Student: What is the starting design, and how does it sit on its target?

Tutor: It is a nanobody against a bacterial polymerase nucleotidyl transferase domain-containing protein. All structures and binding effects here come from a model, with nothing measured. Numbering runs sequentially along each chain, without an antibody scheme.

Target: MVDPTVVTVVRNYLQTLHDYGLEVRFGVVFGSWGHGKADEWSDIDLLVVSPRFDNQRNRRDVDLLWRLAARSDSRIEPIPCGERQWLEDNSSAIVEIARREGEPIHLPGQDNVVDAQNK

Starting nanobody: QVQLQESGGGLVQAGGSLRLSCAASGQTFGLSKMGWFRQAPGKEREFVALIKWIGGGTYYADSVQGRFTISRDNAETTVYLQMNSLKPEDTAVYYCAAKERRDIDSYPRPEYWGQGTQVTVSS

The predicted pose of the binder on its target:
Amino acid sequence: MVDPTVVTVVRNYLQTLHDYGLEVRFGVVFGSWGHGKADEWSDIDLLVVSPRFDNQRNRRDVDLLWRLAARSDSRIEPIPCGERQWLEDNSSAIVEIARREGEPIHLPGQDNVVDAQNK
Amino acid sequence: QVQLQESGGGLVQAGGSLRLSCAASGQTFGLSKMGWFRQAPGKEREFVALIKWIGGGTYYADSVQGRFTISRDNAETTVYLQMNSLKPEDTAVYYCAAKERRDIDSYPRPEYWGQGTQVTVSS
């Protein structure tokens, strides 16, 4: 369903986040890129699931998500999601959509995808 | 919320140039990108160009690549579309658009549209 080139850029982005010290469990691609309906105005909507976001989303961590997305692939629109929120929250429409329709993407440590994208 | 105001449209001869402006006002801190669309009579609205707020990346429709340039004013929340080598096919109402950055509580994603400005390219 999700374009393999999108999977590759998202994996590299998640690895870059990890390399910068953000513990990432996985990402979830959803929205138009998750359904193969993307166009030029479309973003890669990416839920970034991390225990770092379980208590609060501090501005430094959120800014890091966006700055590294711009360096990796500027189509990426990262959304911080706590690990507990992913497992337990039934009040967020975005979490419900991501669970129902999104594609989970795991860090490259289980795959042969090893390169981070240059800036 | 964000309000968008286009300006700079008009009548121009083929081969000429125009510069469109889109001023954004309101709570513009949360924008992720701004861009331009156009709609000719009897046609669907089509993408023209966009600029990303973070990183500044630009993207263009194939039909305008190399002729149009999108840019923004760092001091103010204004986006420009410089249109060079204009053709009669560029005749349309041009709309400014913006999207906010999405967060976990943003659904549906806020999008904003201007009222449009007419560009007419005569042969």
């Amino acid at each position: 369903m999700v374009d393999p080139t999108v999977v590759t850029v998202v994996r590299n982005y998640l690895q870059t986040l990890h390399d910068y010290g953000l513990e990432v469990r996985f990402g979830v691609v959803f929205g138009s890129w998750g359904h193969g309906k993307a166009d030029e105005w479309s973003d890669i909507d990416l839920l970034v699931v991390s225990p770092r976001f379980d208590n609060q989303r501090n501005r430094r961590d959120v800014d890091l998500l966006w700055r590294l997305a711009a360096r990796s692939d500027s189509r990426i629109e990262p959304i911080p999601c706590g690990e507990r929120q992913w497992l337990e929250d039934n009040s967020s429409a975005i979490v419900e959509i991501a669970r129902r329709e999104g594609e989970p993407i795991h860090l490259p440590g289980q795959d042969n995808v090893v390169d981070a994208q240059n800036k | 919320q964000v309000q968008l105001q286009e300006s700079g449209g008009g009548l121009v001869q083929a081969g000429g140039s125009l510069r469109l402006s889109c001023a954004a006002s309101g709570q513009t801190f949360g924008l992720s990108k701004m861009g331009w669309f156009r709609q000719a009579p009897g046609k669907e609205r089509e993408f023209v160009a966009l600029i990303k707020w973070i990183g500044g990346g630009t993207y263009y429709a194939d039909s305008v690549q190399g002729r149009f340039t999108i840019s923004r004013d760092n001091a103010e929340t204004t986006v420009y579309l410089q249109m060079n080598s204009l053709k009669p096919e560029d005749t349309a109402v041009y709309y400014c658009a913006a999207k906010e950055r999405r967060d976990i509580d943003s659904y549906p994603r806020p999008e904003y549209w201007g009222q449009g400005t007419q560009v007419t390219v005569s042969s």

The binder's Lys33, Phe37 and Leu50 gather around target Trp41, and several basic side chains pair with target Asp43. CDR3 reaches a hydrophobic patch around target Ile79 and Ile94.

Student: How does a candidate with valine in place of Leu50 fare? That CDR2 leucine rests on target Trp41.

Tutor: Predicted binding is essentially unchanged, so the parent sequence stays. Valine still reaches Trp41, apparently well enough.

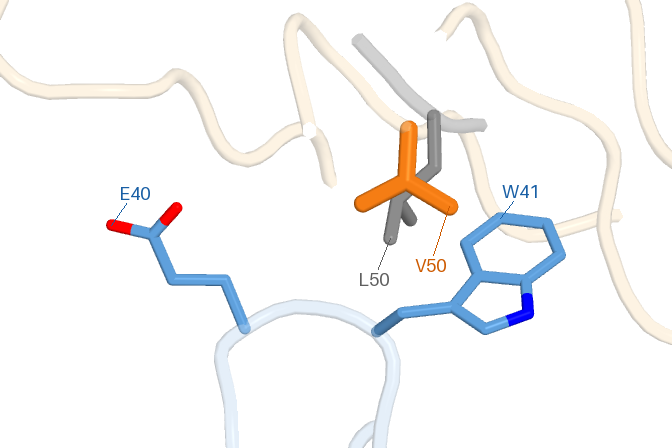
Valine in place of Leu50 near target Glu40 and Trp41, with the old side chain gray, the new one orange and target residues blue. In every panel, a dashed line is a polar contact in that particular model; the description keeps to bonds found in a majority of the models.

Student: What about asparagine in place of Ile104? This CDR3 residue lies against target Ile79, Cys81, Ile94 and Val95, and its backbone hydrogen-bonds to Ser92.

Tutor: That is a predicted loss, with no reliable placement of the binder. A polar amide probably suits those greasy surroundings poorly.

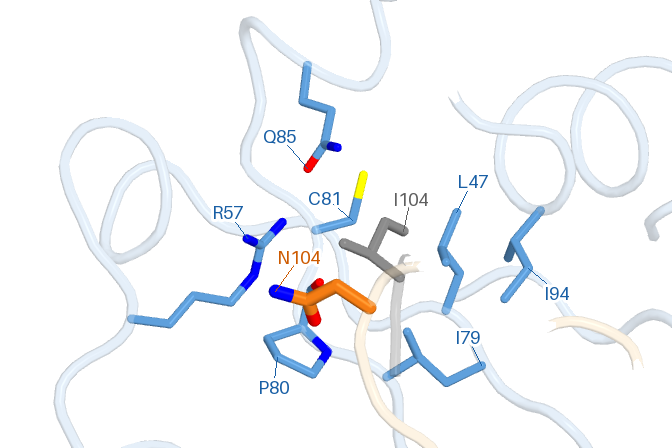
Asparagine in place of Ile104, overlaid on the parent's pose, near target Ile79, Cys81 and Ile94.

Student: And proline in place of Ile104, on the same patch?

Tutor: It comes out behind in the prediction, again without a trustworthy pose. Proline has less reach, lacks a backbone NH and may distort the loop.

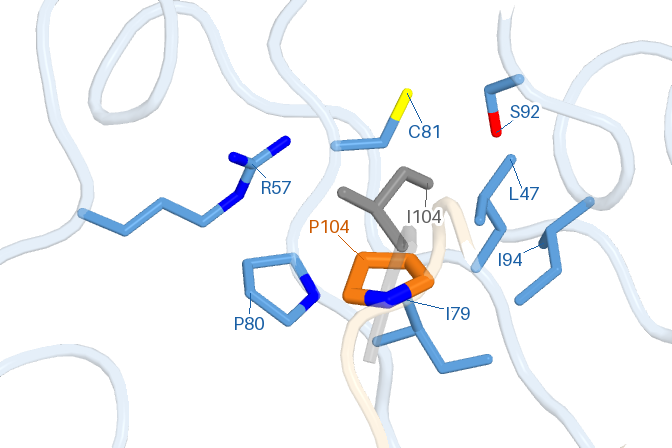
Proline in place of Ile104, overlaid on the parent's pose, near target Ile79, Ser92 and Ile94.

Student: Take asparagine in place of Lys33, tryptophan in place of Met34 and isoleucine in place of Gly55. The lysine bonds to target Asp43 and the Trp41 backbone; the others only graze target Trp41 and Ala70, respectively.

Tutor: Together they are predicted to weaken binding sharply, and the pose becomes uncertain. Losing the salt bridge or crowding the nanobody's core could be responsible.

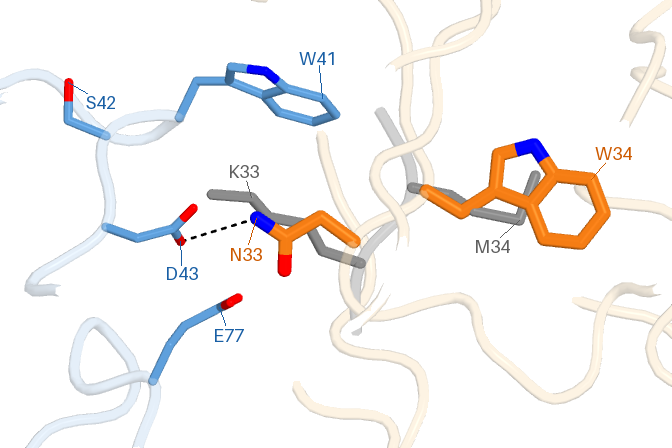
Asparagine in place of Lys33 and tryptophan in place of Met34, near target Trp41 and Asp43.

Student: What of methionine in place of Tyr107, whose ring covers target Ala93, Ile94 and Ile97?

Tutor: This candidate is less likely to bind, by the model, which settles on no clear pose. A flexible chain may be a poor substitute for the flat ring.

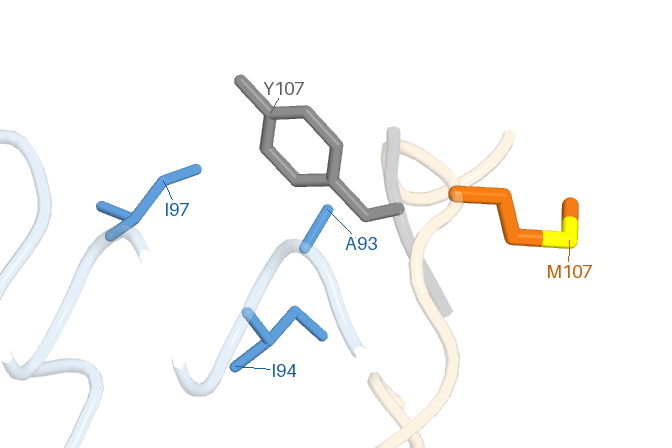
Methionine in place of Tyr107, near target Ala93, Ile94 and Ile97.

Student: Consider arginine in place of Lys52 with isoleucine in place of Arg102. Lys52 bonds to target Asp43 and Ser74; Arg102 pairs with target Asp45 and leans on Ile79 and Ile94.

Tutor: The pair is a predicted gain and becomes the parent sequence. Arg52 keeps the Asp43 salt bridge. Ile102 meets target Phe30, Asp45, Trp66 and Ile79, and its backbone bonds to Glu77. Added nonpolar packing may outweigh lost salt bridges, including binder Lys99's, but neither swap can take sole credit.

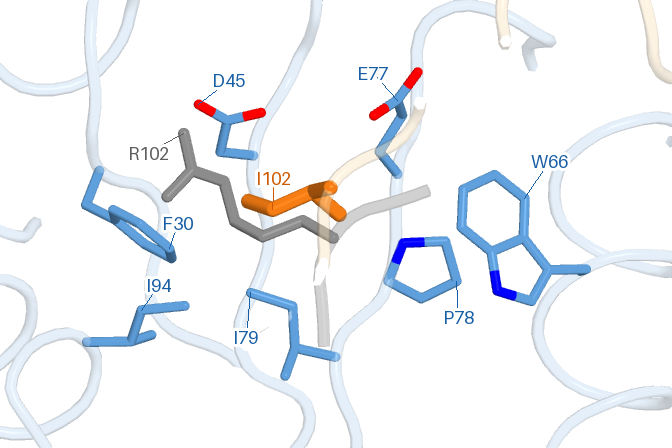
Isoleucine in place of Arg102, near target Phe30, Trp66, Glu77 and Ile79.

Student: Starting from those contacts, what about lysine in place of Arg52 and tyrosine in place of Ile102?

Tutor: The candidate falls far behind in the prediction. Lys52 still pairs with Asp43, but Tyr102 misses Phe30 and Trp66, and the binder's Ser32 loses its hydrogen bond to target Glu77. Either swap, or their combination, could be the cause.

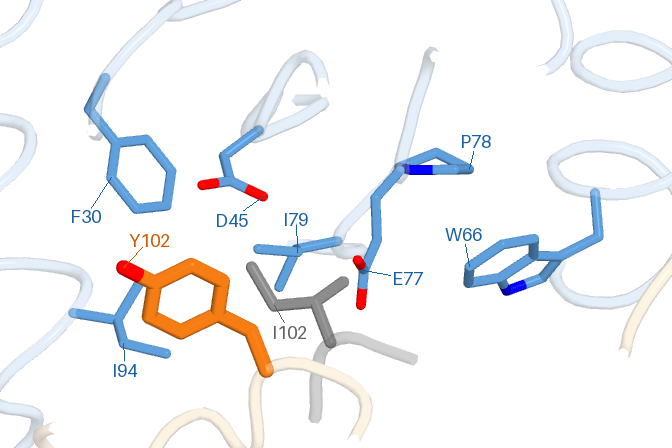
Tyrosine in place of Ile102, near target Phe30, Asp45, Trp66 and Ile79.

Student: And arginine in place of Ile54, which sits against target Trp66?

Tutor: Predicted binding holds about level, and the parent sequence stays. Arginine also lies on Trp66, its long chain presumably standing in for isoleucine.

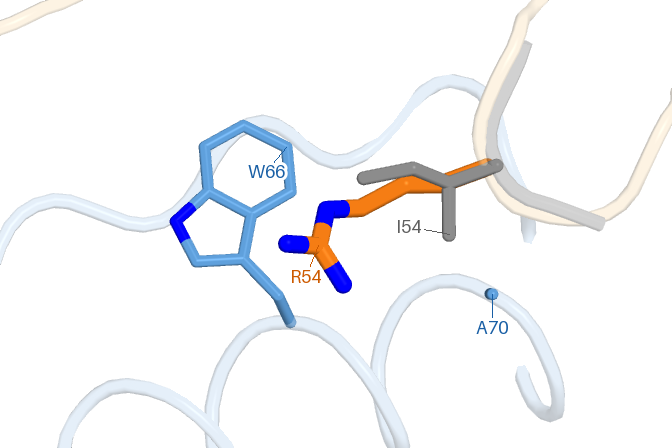
Arginine in place of Ile54, near target Trp66 and Ala70.

Student: What about proline in place of Gly35 and tyrosine in place of Arg101? The glycine just brushes target Trp41, and the arginine rests on target Trp66.

Tutor: That is a large predicted loss, with no dependable pose. Proline may disrupt a strand of the nanobody, though the tyrosine could also contribute.

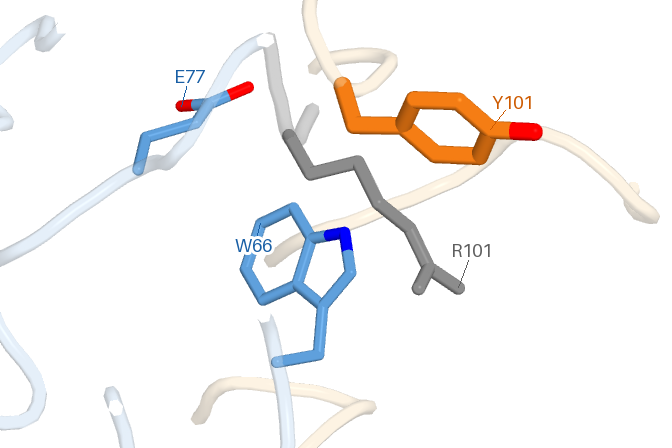
Tyrosine in place of Arg101, near target Trp66 and Glu77.

Student: How about tyrosine in place of Leu50, the leucine on target Trp41?

Tutor: It is predicted to stabilize the complex and joins the parent sequence. Tyr50 keeps Trp41 and hydrogen-bonds to the target's Ser74 backbone. Binder Thr58 also bonds to Ser74, while Arg52 gains target Trp66 and the Arg75 backbone. Tyrosine seems to link the tryptophan to this loop as leucine and valine cannot.

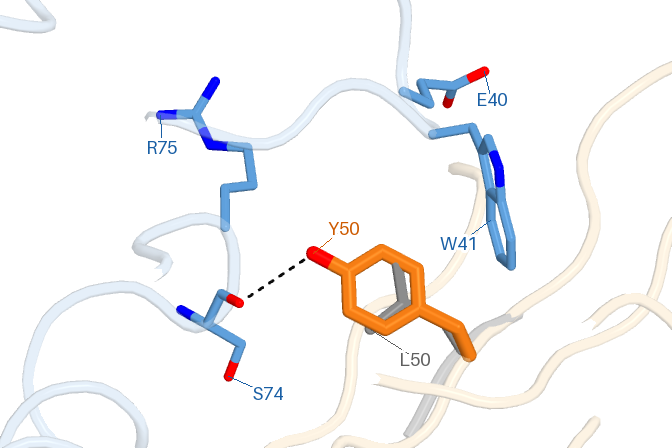
Tyrosine in place of Leu50, with the old binder overlaid on the new pose, near target Trp41, Ser74 and Arg75.

Student: Take leucine in place of Tyr50, arginine in place of Ile102 and leucine in place of Ile104. Tyr50 spans target Trp41 and Ser74, and both isoleucines touch target Ile79 and Ile94.

Tutor: Binding is much less likely, by the model. Arg102 pairs with Asp45, but the new bonds to Ser74 and Arg75 vanish, and Leu104 misses target Cys81, Val95 and Ser92. Those losses probably add up.

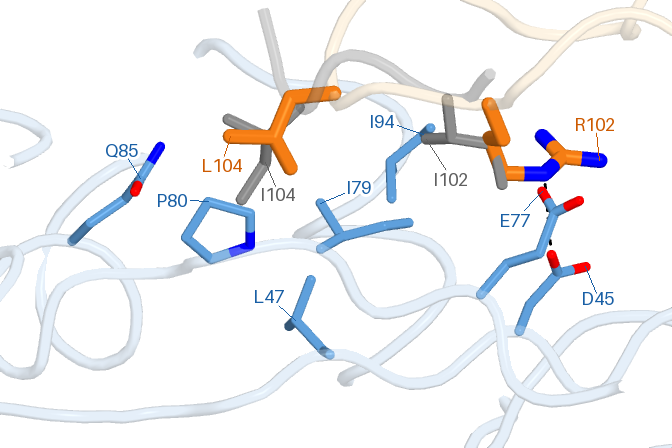
Leucine in place of Ile104 and arginine in place of Ile102, near target Asp45, Ile79 and Ile94.

Student: What about serine in place of Tyr107, asparagine in place of Pro108 and serine in place of Arg109? Tyr107 now only skims target Ile97, and the others make no lasting contact.

Tutor: They are predicted to destabilize the complex. Asn108 bonds to the target's Ser32, but the binder shifts, its Arg101 leaving Trp66 and Ile102 losing the Glu77 backbone bond. This stretch may help shape CDR3.

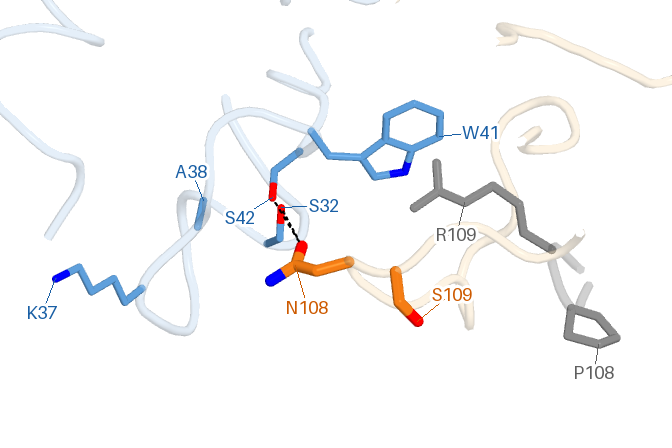
Asparagine in place of Pro108 and serine in place of Arg109, with the old binder overlaid on the new pose, near target Ser32, Trp41 and Ser42.

Student: And serine in place of Tyr107 alone, given its faint contact with Ile97?

Tutor: This too is a predicted loss. Serine hardly reaches the target, the pose moves, and Arg101 again leaves Trp66. Taken with the methionine result, that suggests the ring supports the loop.

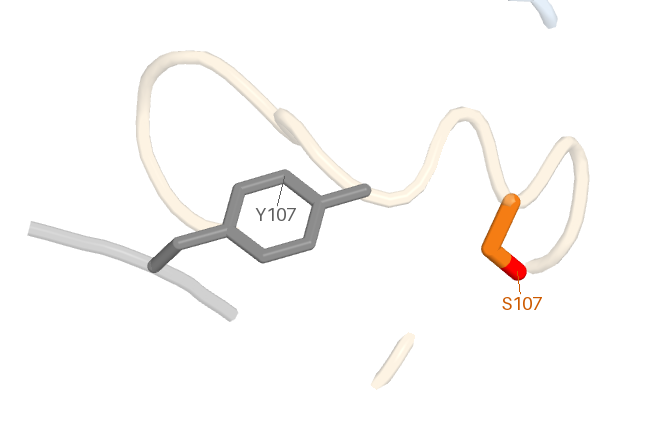
Serine in place of Tyr107, with the old binder overlaid on the new pose and no target residue near enough to draw.

Student: What happens with proline in place of Ile54, against target Trp66?

Tutor: It is predicted to weaken binding. Proline still touches Trp66, but Tyr50 and Arg52 lose their bonds to the Ser74 and Arg75 backbone. Since arginine is tolerated here, proline's constraint on CDR2 is the likely problem.

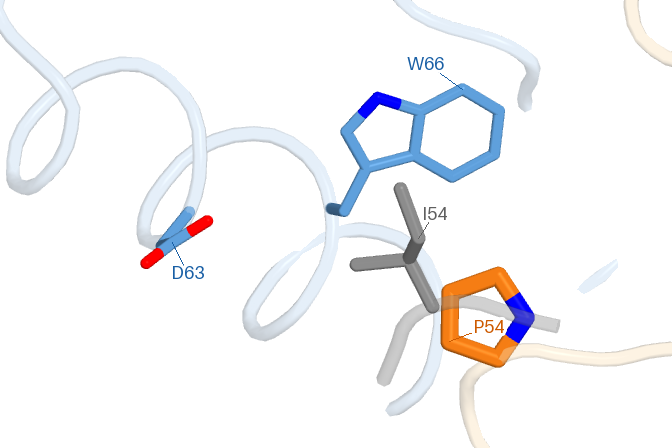
Proline in place of Ile54, near target Asp63 and Trp66.

Student: Consider leucine in place of Tyr50, tyrosine in place of Ile102 and proline in place of Ile104. The old residues hold target Trp41, Ser74 and the Ile79 patch.

Tutor: The predicted loss is large. Tyr102 preserves isoleucine's contacts, but Pro104 scarcely reaches Ile94 and Leu50 cannot bond to Ser74. Both are plausible causes, since each is unfavorable alone in earlier comparisons.

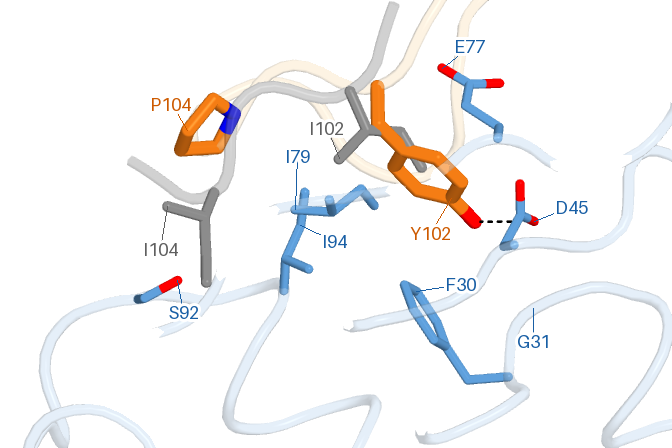
Tyrosine in place of Ile102 and proline in place of Ile104, near target Glu77, Ile79 and Ile94.

Student: And tyrosine in place of Ile102, threonine in place of Asp103 and asparagine in place of Pro108? Ile102 touches target Asp45, Glu77, Ile79 and Ile94, Asp103 grazes Ile94, and Pro108 has no stable partner.

Tutor: This candidate comes out ahead in the prediction, and all three swaps are kept. The pose shifts: Tyr102 lies on Trp66, Glu77 and Ile79, Asn108 hydrogen-bonds to target Ser42, and Thr103 makes no consistent contact. Ile104 trades Ile79 and Cys81 for Ile97. Tyr102 and Asn108 also appear in losing candidates, so the benefit probably depends on the combination.

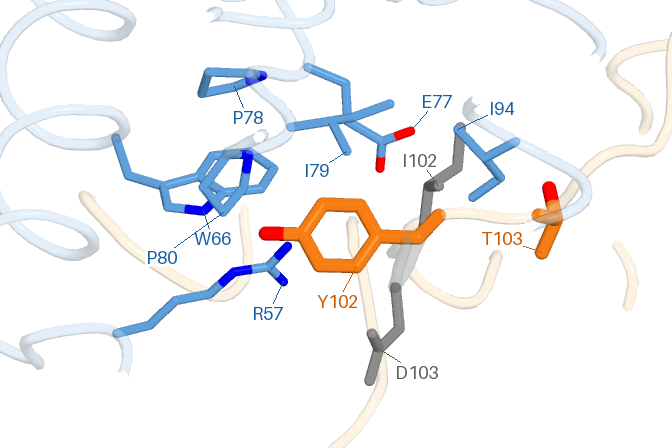
Tyrosine in place of Ile102 and threonine in place of Asp103, near target Trp66, Glu77 and Ile79.

Student: Which design is best overall?

Tutor: That one, carrying Tyr50, Arg52, Tyr102, Thr103 and Asn108. It is far ahead of the start in the prediction, with a confidently modelled interface.

Final nanobody: QVQLQESGGGLVQAGGSLRLSCAASGQTFGLSKMGWFRQAPGKEREFVAYIRWIGGGTYYADSVQGRFTISRDNAETTVYLQMNSLKPEDTAVYYCAAKERYTIDSYNRPEYWGQGTQVTVSS

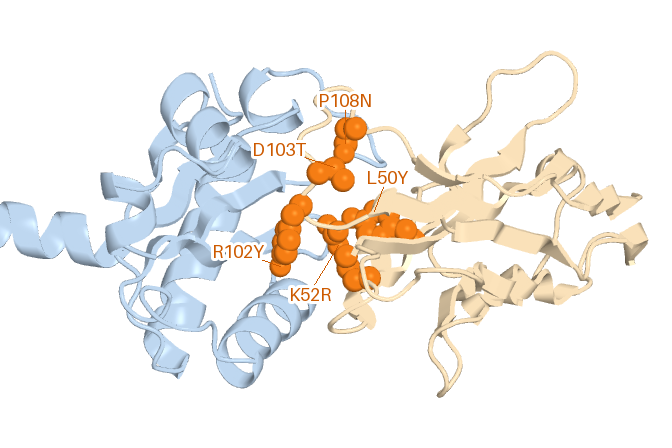
The final complex, with the target pale blue, the binder pale orange and side chains that differ from the start as orange spheres.

Student: So what does this target want from a binder?

Tutor: The predictions favor aromatic binder residues at 37, 47 and 50 around target Trp41, with Tyr50 also bonding to Ser74. Basic side chains at 33, 52 and 99 meet the target's acidic Asp43 and Glu77. Binder positions 54, 101 and 102 cover target Trp66, with isoleucine or, in the right company, tyrosine at 102 bonding through its backbone to Glu77. Asn108 offers a polar partner for target Ser42.

They also favor keeping Ile104 on the hydrophobic patch around target Ile94, and keeping Tyr107 even where it makes little contact. They disfavor proline at 54 or 104, asparagine at 104, and serine or methionine at 107.